# Tuning an antibody against a Pseudomonas LuxR-family regulator

The target was a LuxR-family regulatory protein from Pseudomonas, or possibly one domain of it: MEFVTYGSLFGKLGSILAERELQCLLAIANGDTDKEVAKRDGVSPRSIKGRIESAMHKLGVFKRAALVAEAMRLGLIGFSCNMTPSPQQNHDQDSHDGVFLA

The starting binder was an antibody Fv: VH: QVQLVQSGAEVKKPGASVKVSCKGSGYIFTDYFIHWVRQAPGQRLEWIGEILPRYGSTSYNQKFKGRVTLTVDISASTAYMELSSLRSEDTAVYYCARLVFQGGGGVAFDVWGQGTLVTVSS VL: DVVMTQSPLSLPVTPGEPASISCRSSQSLLKGNRITFLNWYLQKPGQSPQLLIYGASNRASGVPDRFSGSGSGTDFTLKISRVEAEDVGVYYCMQLLRNPITFGQGTKVEIK

Co-folded model of the target and the binder:
Amino acid sequence: MEFVTYGSLFGKLGSILAERELQCLLAIANGDTDKEVAKRDGVSPRSIKGRIESAMHKLGVFKRAALVAEAMRLGLIGFSCNMTPSPQQNHDQDSHDGVFLA
Amino acid sequence: QVQLVQSGAEVKKPGASVKVSCKGSGYIFTDYFIHWVRQAPGQRLEWIGEILPRYGSTSYNQKFKGRVTLTVDISASTAYMELSSLRSEDTAVYYCARLVFQGGGGVAFDVWGQGTLVTVSS
Amino acid sequence: DVVMTQSPLSLPVTPGEPASISCRSSQSLLKGNRITFLNWYLQKPGQSPQLLIYGASNRASGVPDRFSGSGSGTDFTLKISRVEAEDVGVYYCMQLLRNPITFGQGTKVEIK
């Protein structure tokens, strides 16, 4: 079993997703655009789109958000560390954790 | 609670095959990798391979390539490990274990089966 | 393969005293400067292995805080601050960064 990392994320290599597909998925999950990933990898944005569409086909999902969610649920990708603020920093009266992170 | 229950001990002759079962309960069986690990007497734990039940996708330790096959029966929530062309060196306790992603960025085997002793003797 | 080397292989201890187990890997287990792919397991007599530590230093749920893990890169340590009778068994380090997953030889902890 091997892993790849990207930013605050890591992904498990397995028999279902190819390494290039997993790397693209991690980048998209980290918030990168196809153009940003293409520039980093030295390929066209269409190549990046094709890898993501192949990953979606393999996992039986039809949208990128669903791809990320399904990969997380299956333990194919995850967070490399706890990047959320501690609970005491975000008391209920705040209810705005996602706001100042967004 | 999450459990992995394995089939009983087996005695085999060299050259035979063995198929060990691992039944998962208390969780969504198709959502977690099942790994297989063995321990021969006086030896290290040794990783055999993994399977993701939802897709049947597998990875194997190259040491066992060609002799091991991992499969699942989703309807029975059961994973199987079949090892062929058995040798005396294959005498070991065989374990299944569930892989999980831990909070805070870890990966671990959180639940193990009870183990299945396979004895290969002439 | 990544070789995992434990020391000592046998560790007789007096109850109430601390214990320390070393594990070294032949390659760095740190990936992306964030994750260390090292776990510690305890196999008590007659039982299957159980998770103690993941990510080199994080205690698994239900593991007493007398257990602690430390280290990064290639050198790792498991410490038991005050050994109890229930802590006897064989302790294994395991790397899962690279295929195949590999384990240390085990350290048998037993009461003197």

All structures and outcomes here were computed predictions, and none was tested experimentally. Antibody residues are labelled heavy or light and numbered sequentially along each chain.

The site combined hydrophobic and charged surfaces. Target Phe3 and Phe10 lay against CDR-H3 and CDR-L1, while target Ile16, Leu59 and Leu74 formed a nonpolar patch beneath heavy Tyr55 in CDR-H2. Salt bridges joined heavy Asp31 to target Arg73 and heavy Glu50 to target Lys12. Each round mutated the current lead, the best design up to that point.

## Round 1

In the variant taking heavy arginine 54 to leucine and light lysine 31 to asparagine, predicted recognition of the target was poorer than in the starting design. Heavy Arg54, in CDR-H2, had rested on target Leu74 near the like-charged Arg73, and light Lys31, in CDR-L1, on target Thr5. Removing a repulsion might have helped, but the variant could not be placed reliably, leaving the cause open.

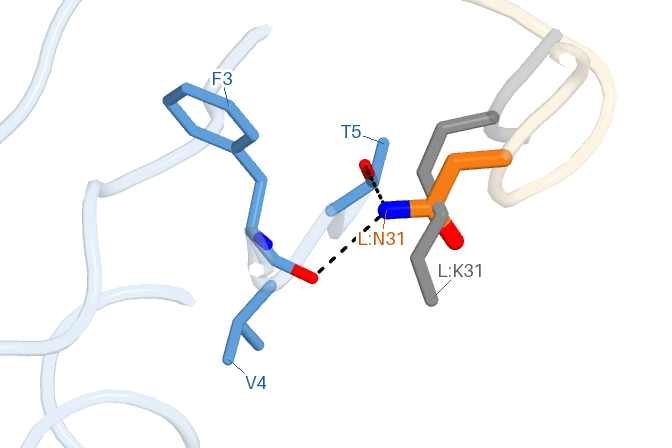
Light lysine 31 to asparagine, with the old side chain gray, the new one orange, and target Phe3, Val4 and Thr5 blue. Each close-up shows one of several predicted models, with close polar atoms joined by dashes; a bond that most other predictions lack is treated as absent in the text.

## Round 2

For light leucine 96 to lysine, the model expected binding to fall. This CDR-L3 leucine had only grazed target Phe3, and the variant's binding mode was uncertain. A charge may have been costly so near an aromatic surface.

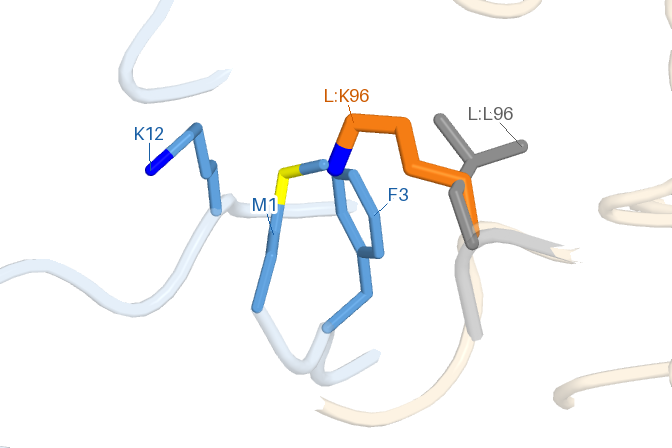
Light leucine 96 to lysine, overlaid on the earlier pose, with target Met1, Phe3 and Lys12.

## Round 3

With heavy glycine 105 mutated to leucine, the modelled complex weakened. This CDR-H3 glycine had shared a main-chain hydrogen bond with target Phe79. No dependable pose emerged, but leucine, being bulkier and less flexible, may have disturbed that close approach.

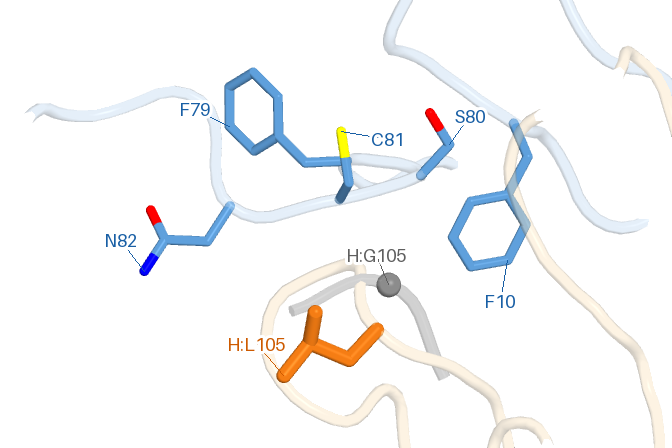
Heavy glycine 105 to leucine, overlaid on the earlier pose, with target Phe10 and Phe79 through Asn82.

## Round 4

Mutating heavy arginine 54 to lysine and heavy tyrosine 55 to phenylalanine gave a far stronger predicted binder, which became the current lead. Heavy Lys54 still met target Leu74 and sat near Arg73, but added a salt bridge to target Glu70. Heavy Phe55 gave up the hydrogen bond to the backbone of target Leu59 while staying against Ile16, Leu59 and Leu74. The new charge pair, a wholly nonpolar ring on a nonpolar patch, or both could have supplied the gain.

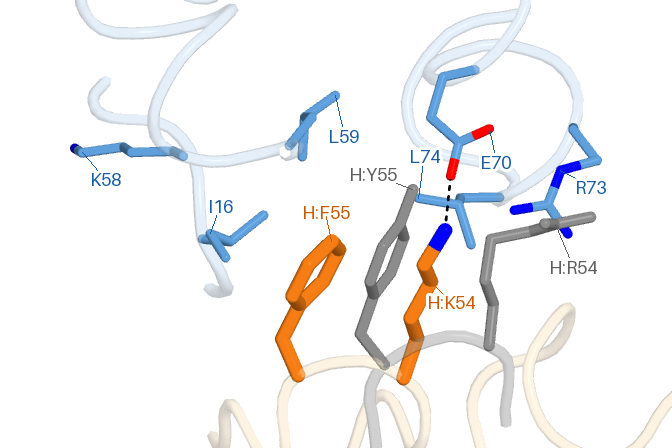
Heavy arginine 54 to lysine and tyrosine 55 to phenylalanine, with target Ile16, Leu59, Glu70, Arg73 and Leu74.

## Round 5

In the heavy leucine 99 to valine variant, computed recognition was poorer than in the current lead. The CDR-H3 leucine had leaned on target Lys12, whereas valine kept no consistent contact, probably because it was too short. A hydrogen bond from heavy Ser59 to the backbone of target Gly14 also disappeared.

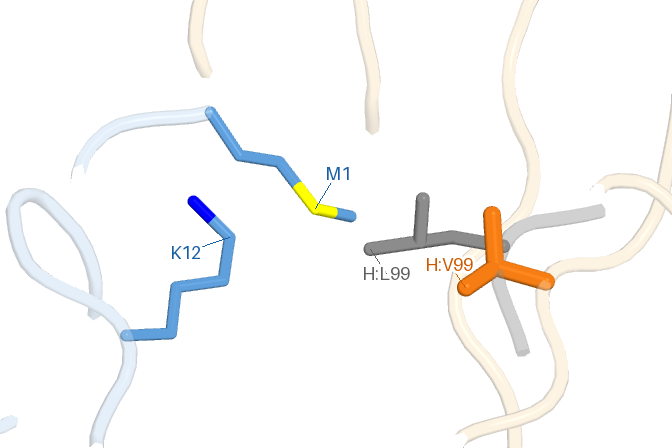
Heavy leucine 99 to valine, with target Met1 and Lys12.

## Round 6

For heavy lysine 54 to tyrosine with heavy phenylalanine 101 to isoleucine, binding was expected to drop. Heavy Tyr54 lay against target Arg73 and Leu74 but lacked the salt bridge to Glu70. In CDR-H3, heavy Phe101 had spanned target Phe10 and Gly75 through Gly78; isoleucine reached only Phe10, Gly75 and, newly, Lys12. Either the lost charge or the reduced coverage may have mattered.

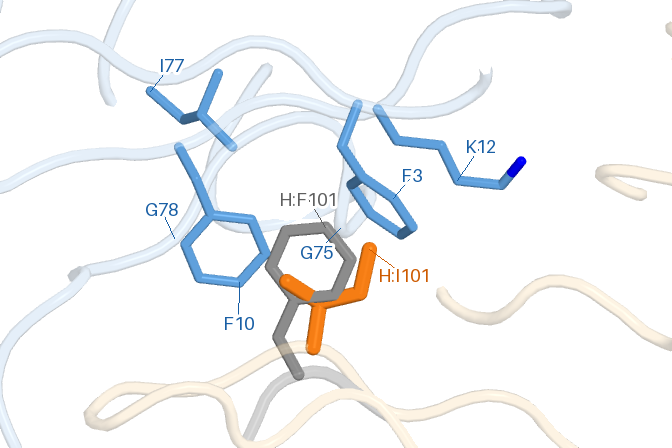
Heavy phenylalanine 101 to isoleucine, the old binder overlaid on the new pose, with target Phe10, Lys12, Gly75, Ile77 and Gly78.

## Round 7

After mutation of heavy phenylalanine 33 to tyrosine and light phenylalanine 37 to tyrosine, the predicted complex weakened greatly. Heavy Phe33, in CDR-H1, had contacted target Lys12, Ser15 and Leu76, and light Phe37, in CDR-L1, target Phe3 and Phe10. Burying a hydroxyl without a partner is costly and might have hurt at either site, although the variant's placement was too uncertain to tell.

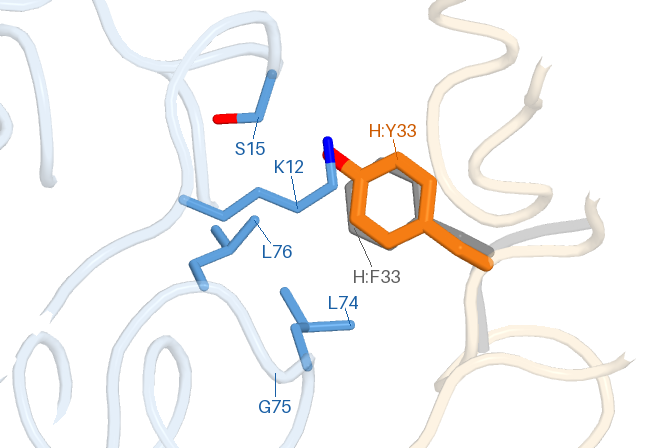
Heavy phenylalanine 33 to tyrosine, with target Lys12, Ser15 and Leu74 through Leu76.

## Round 8

Changing heavy serine 57 to arginine left a weaker predicted binder. The CDR-H2 serine had nestled against target Ser15 and hydrogen-bonded to it. Arginine merely brushed target Ser15 and Ile16, and heavy Ser59 lost its bond to target Gly14, suggesting that a small polar residue fitted better here.

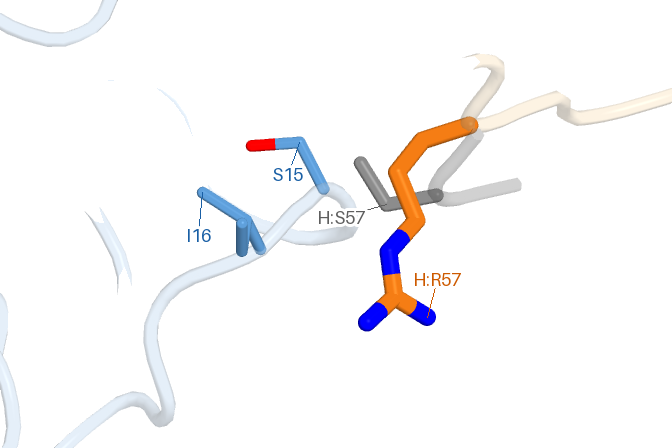
Heavy serine 57 to arginine, with target Ser15 and Ile16.

## Round 9

In the variant combining heavy glycine 104 to aspartate with light phenylalanine 37 to leucine, modelled recognition was far poorer. Heavy Gly104, in CDR-H3, had skimmed target Ser80, Cys81 and Asn82, while light Phe37 had engaged target Phe3 and Phe10. Without a trustworthy pose, a less flexible, charged loop and a missing aromatic ring both remained plausible causes.

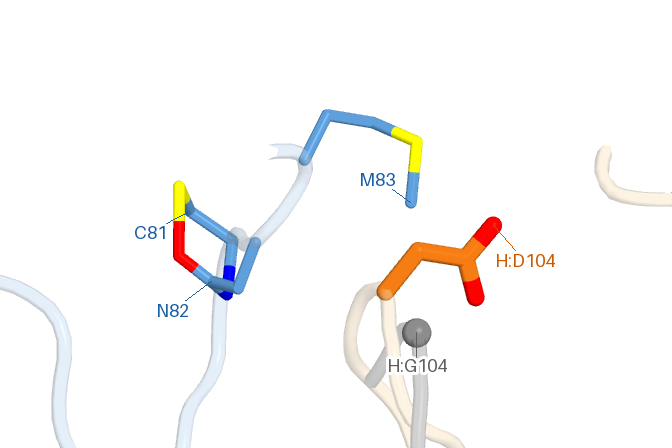
Heavy glycine 104 to aspartate, with target Cys81, Asn82 and Met83.

## Round 10

For heavy leucine 99 to isoleucine, the model expected binding to fall sharply. Leucine had touched target Lys12, and the variant found no convincing placement. Isoleucine matches leucine in size but, like the valine of round 5, branches next to the backbone, so shape and reach probably mattered more than hydrophobicity alone.

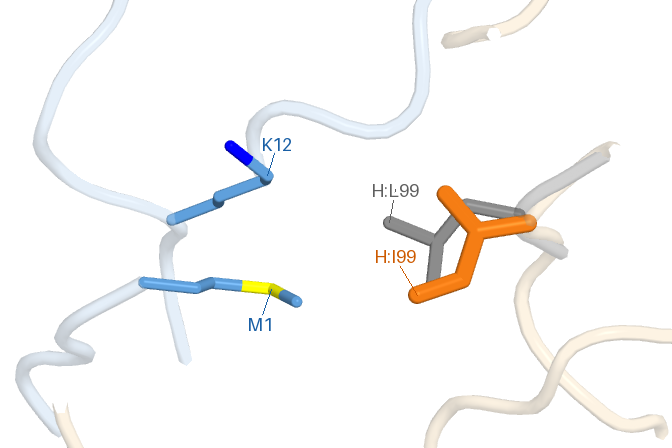
Heavy leucine 99 to isoleucine, overlaid on the earlier pose, with target Met1 and Lys12.

## Round 11

Owing to light isoleucine 101 to valine, the computed complex strengthened, and the variant became the current lead. This CDR-L3 position went from no lasting contact to a faint one with target Met1. Elsewhere, heavy Phe101 gained target Phe3, while light Phe37 lost target Phe10 and heavy Ser59 lost its bond to target Gly14. These mixed shifts did not clearly explain the improvement.

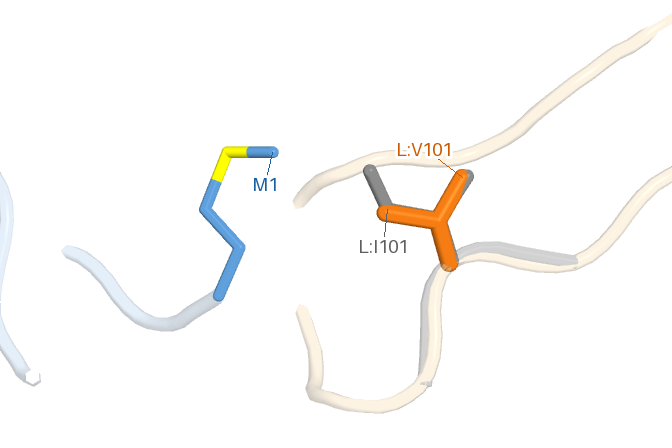
Light isoleucine 101 to valine, the old binder overlaid on the new pose, with target Met1.

## Round 12

Taking heavy valine 100 to threonine and light asparagine 99 to leucine produced a much weaker predicted binder. Heavy position 100, in CDR-H3, held no stable target contact either way. In CDR-L3, light Leu99 still touched target Met1, but the main-chain hydrogen bonds to Met1 from light positions 98 and 99 vanished, and heavy Phe101 left target Phe3. New CDR-L1 contacts with target Phe3, Gly7 and Phe10 apparently did not compensate.

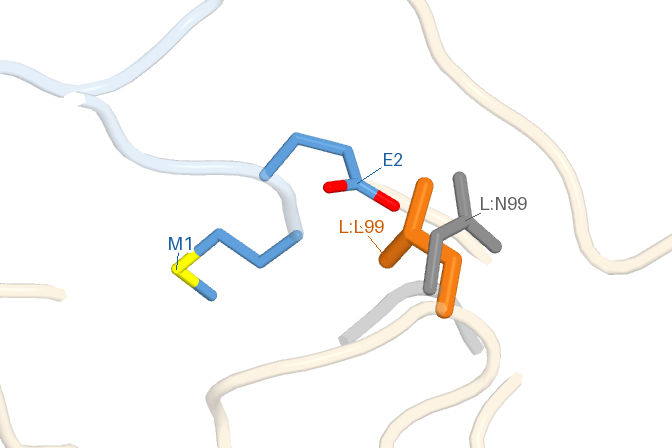
Light asparagine 99 to leucine, with target Met1 and Glu2.

## Round 13

In the light leucine 97 to valine variant, predicted recognition was about equal to that of the current lead, which was retained. The CDR-L3 leucine had glanced off target Met1, Glu2 and Phe3; valine grazed only Met1 and Glu2. Light Asn99 gained a hydrogen bond to the backbone of target Met1 as light Arg98 lost its own, perhaps an even trade.

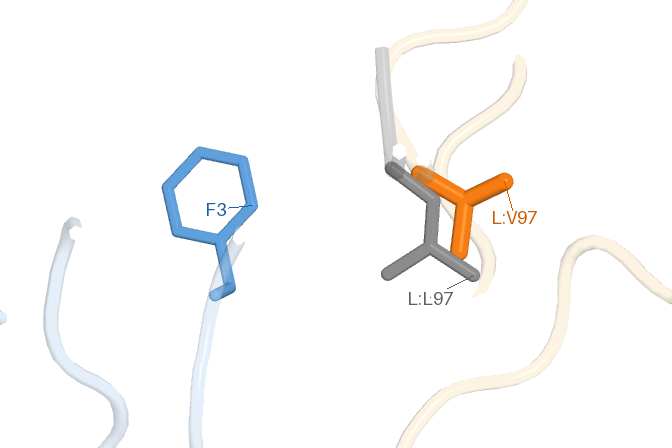
Light leucine 97 to valine, with target Phe3.

## Round 14

For heavy lysine 54 to asparagine with heavy phenylalanine 55 to tryptophan, binding was expected to decline steeply. The new contacts could not be established. Neutral asparagine could not replace the salt bridge to target Glu70, and tryptophan may have been too large for the patch of target Ile16, Leu59 and Leu74.

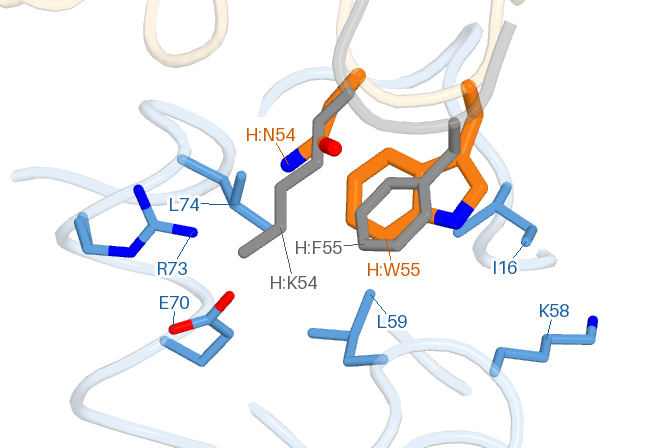
Heavy lysine 54 to asparagine and phenylalanine 55 to tryptophan, with target Ile16, Leu59, Glu70, Arg73 and Leu74.

## Round 15

Owing to heavy valine 100 to tyrosine, the modelled complex weakened. Neither residue engaged the target consistently, and heavy His35 actually gained contact with target Met1. The contacts offered no explanation, though the larger ring might have altered how CDR-H3 folded.

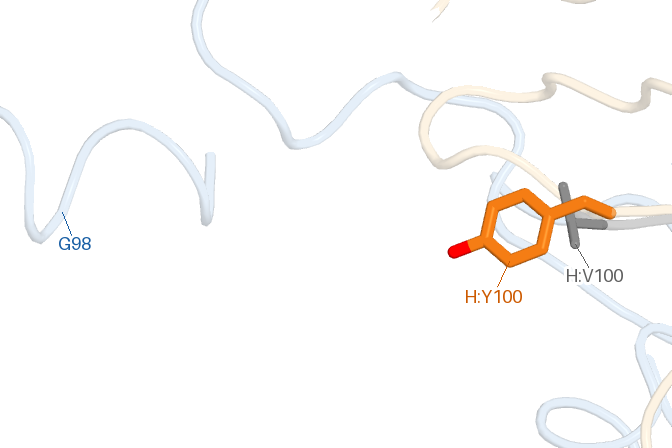
Heavy valine 100 to tyrosine, with target Gly98.

## Round 16

Mutating heavy phenylalanine 55 to isoleucine and heavy glycine 103 to leucine yielded a far weaker predicted binder. Heavy Ile55 kept target Ile16 but no longer reached Leu59 or Leu74. Heavy position 103, in CDR-H3, had no regular partner before or after. Heavy Phe101 lost target Phe3, while CDR-L1 gained contacts with target Phe3 and Phe10. An underfilled patch was one possible cause, and a stiffer loop another.

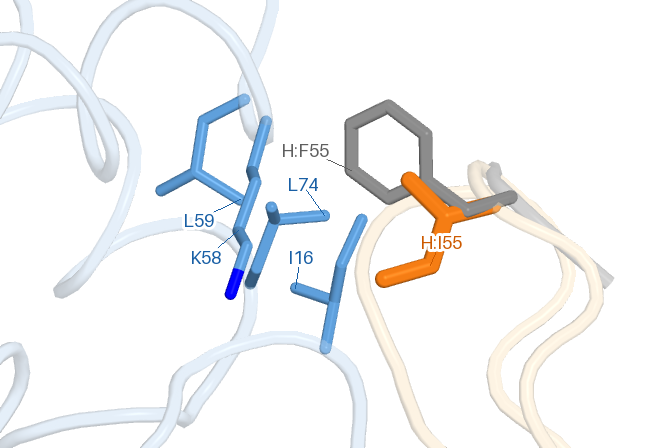
Heavy phenylalanine 55 to isoleucine, with target Ile16, Lys58, Leu59 and Leu74.

## Round 17

In the variant taking light lysine 31 to leucine and light isoleucine 35 to methionine, predicted recognition improved, and both CDR-L1 mutations joined the current lead. Light Lys31 had met only target Thr5, whereas leucine also covered Met1, Phe3 and Val4. Light Met35 kept isoleucine's partners, target Phe10 and Ser80. Broader hydrophobic contact along the target's N-terminus may have helped, but neither mutation was tried alone.

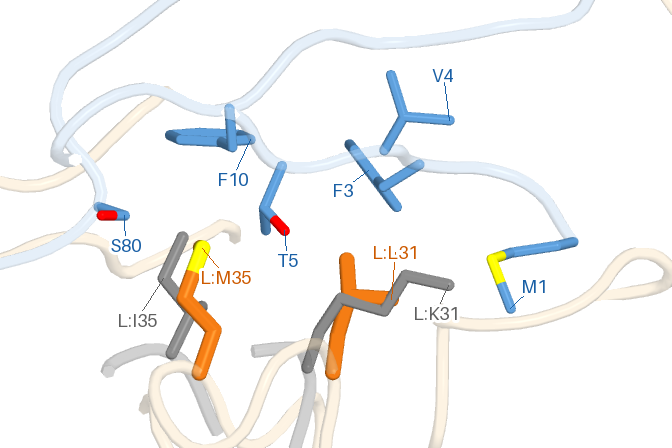
Light lysine 31 to leucine and isoleucine 35 to methionine, with target Met1, Phe3, Val4, Thr5, Phe10 and Ser80.

## Round 18

For heavy phenylalanine 101 to leucine with light leucine 31 to phenylalanine, the model expected a large fall in binding. Heavy Leu101 lost target Gly78 and light Phe31 lost target Met1, though both kept their other partners and light Phe37 regained target Phe10. Such modest changes explained the large drop only partly; the closeness of fit may also have suffered.

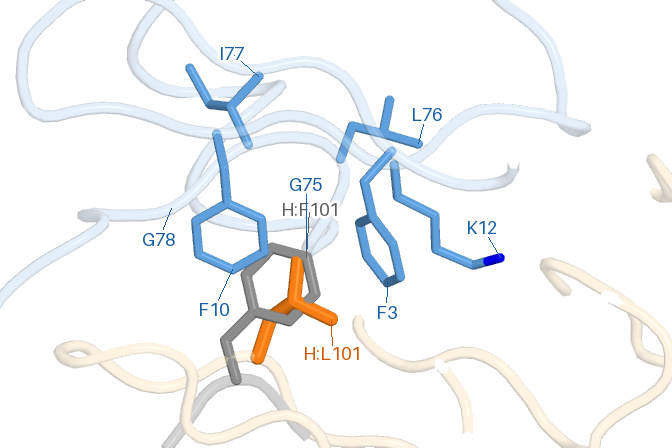
Heavy phenylalanine 101 to leucine, with target Phe3, Phe10, Lys12 and Gly75 through Gly78.

## The final design and what the target wanted

The best design came from round 17 and was predicted to bind far better than the start. It carried heavy arginine 54 to lysine and tyrosine 55 to phenylalanine, plus light lysine 31 to leucine, isoleucine 35 to methionine and isoleucine 101 to valine.

Final sequence: VH: QVQLVQSGAEVKKPGASVKVSCKGSGYIFTDYFIHWVRQAPGQRLEWIGEILPKFGSTSYNQKFKGRVTLTVDISASTAYMELSSLRSEDTAVYYCARLVFQGGGGVAFDVWGQGTLVTVSS VL: DVVMTQSPLSLPVTPGEPASISCRSSQSLLLGNRMTFLNWYLQKPGQSPQLLIYGASNRASGVPDRFSGSGSGTDFTLKISRVEAEDVGVYYCMQLLRNPVTFGQGTKVEIK

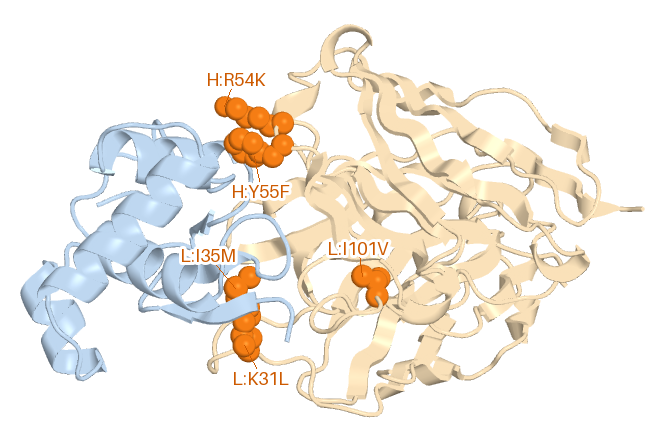
The whole final complex, with the target pale blue, the binder pale orange and the side chains that differ from the start as orange spheres.

The predictions favored closely fitted nonpolar side chains on the target's hydrophobic surfaces: heavy Phe55 on target Ile16, Leu59 and Leu74, heavy Phe101 across target Phe10 and Gly75 through Gly78, and light Leu31 along the target's N-terminus. Heavy Val107, light Met35 and light Phe37 added to the cover around target Phe3 and Phe10, while heavy Phe33 and Leu99 lay against target Lys12. Valine was preferred to isoleucine at light position 101, for unclear reasons.

Around that core, the favored design matched charges, pairing heavy Asp31, Glu50 and Lys54 with target Arg73, Lys12 and Glu70, respectively, although the acidic binder residues were never varied. It also kept the small heavy Ser57 bonded to target Ser15.

The single-mutation predictions argued against beta-branching at heavy position 99, bulk at heavy positions 57, 100 and 105, and lysine at light position 96. More tentatively, since these came in pairs, they argued against neutralizing heavy Lys54, replacing heavy Gly103 or Gly104, and exchanging the antibody's interface phenylalanines for smaller, larger or hydroxyl-bearing side chains.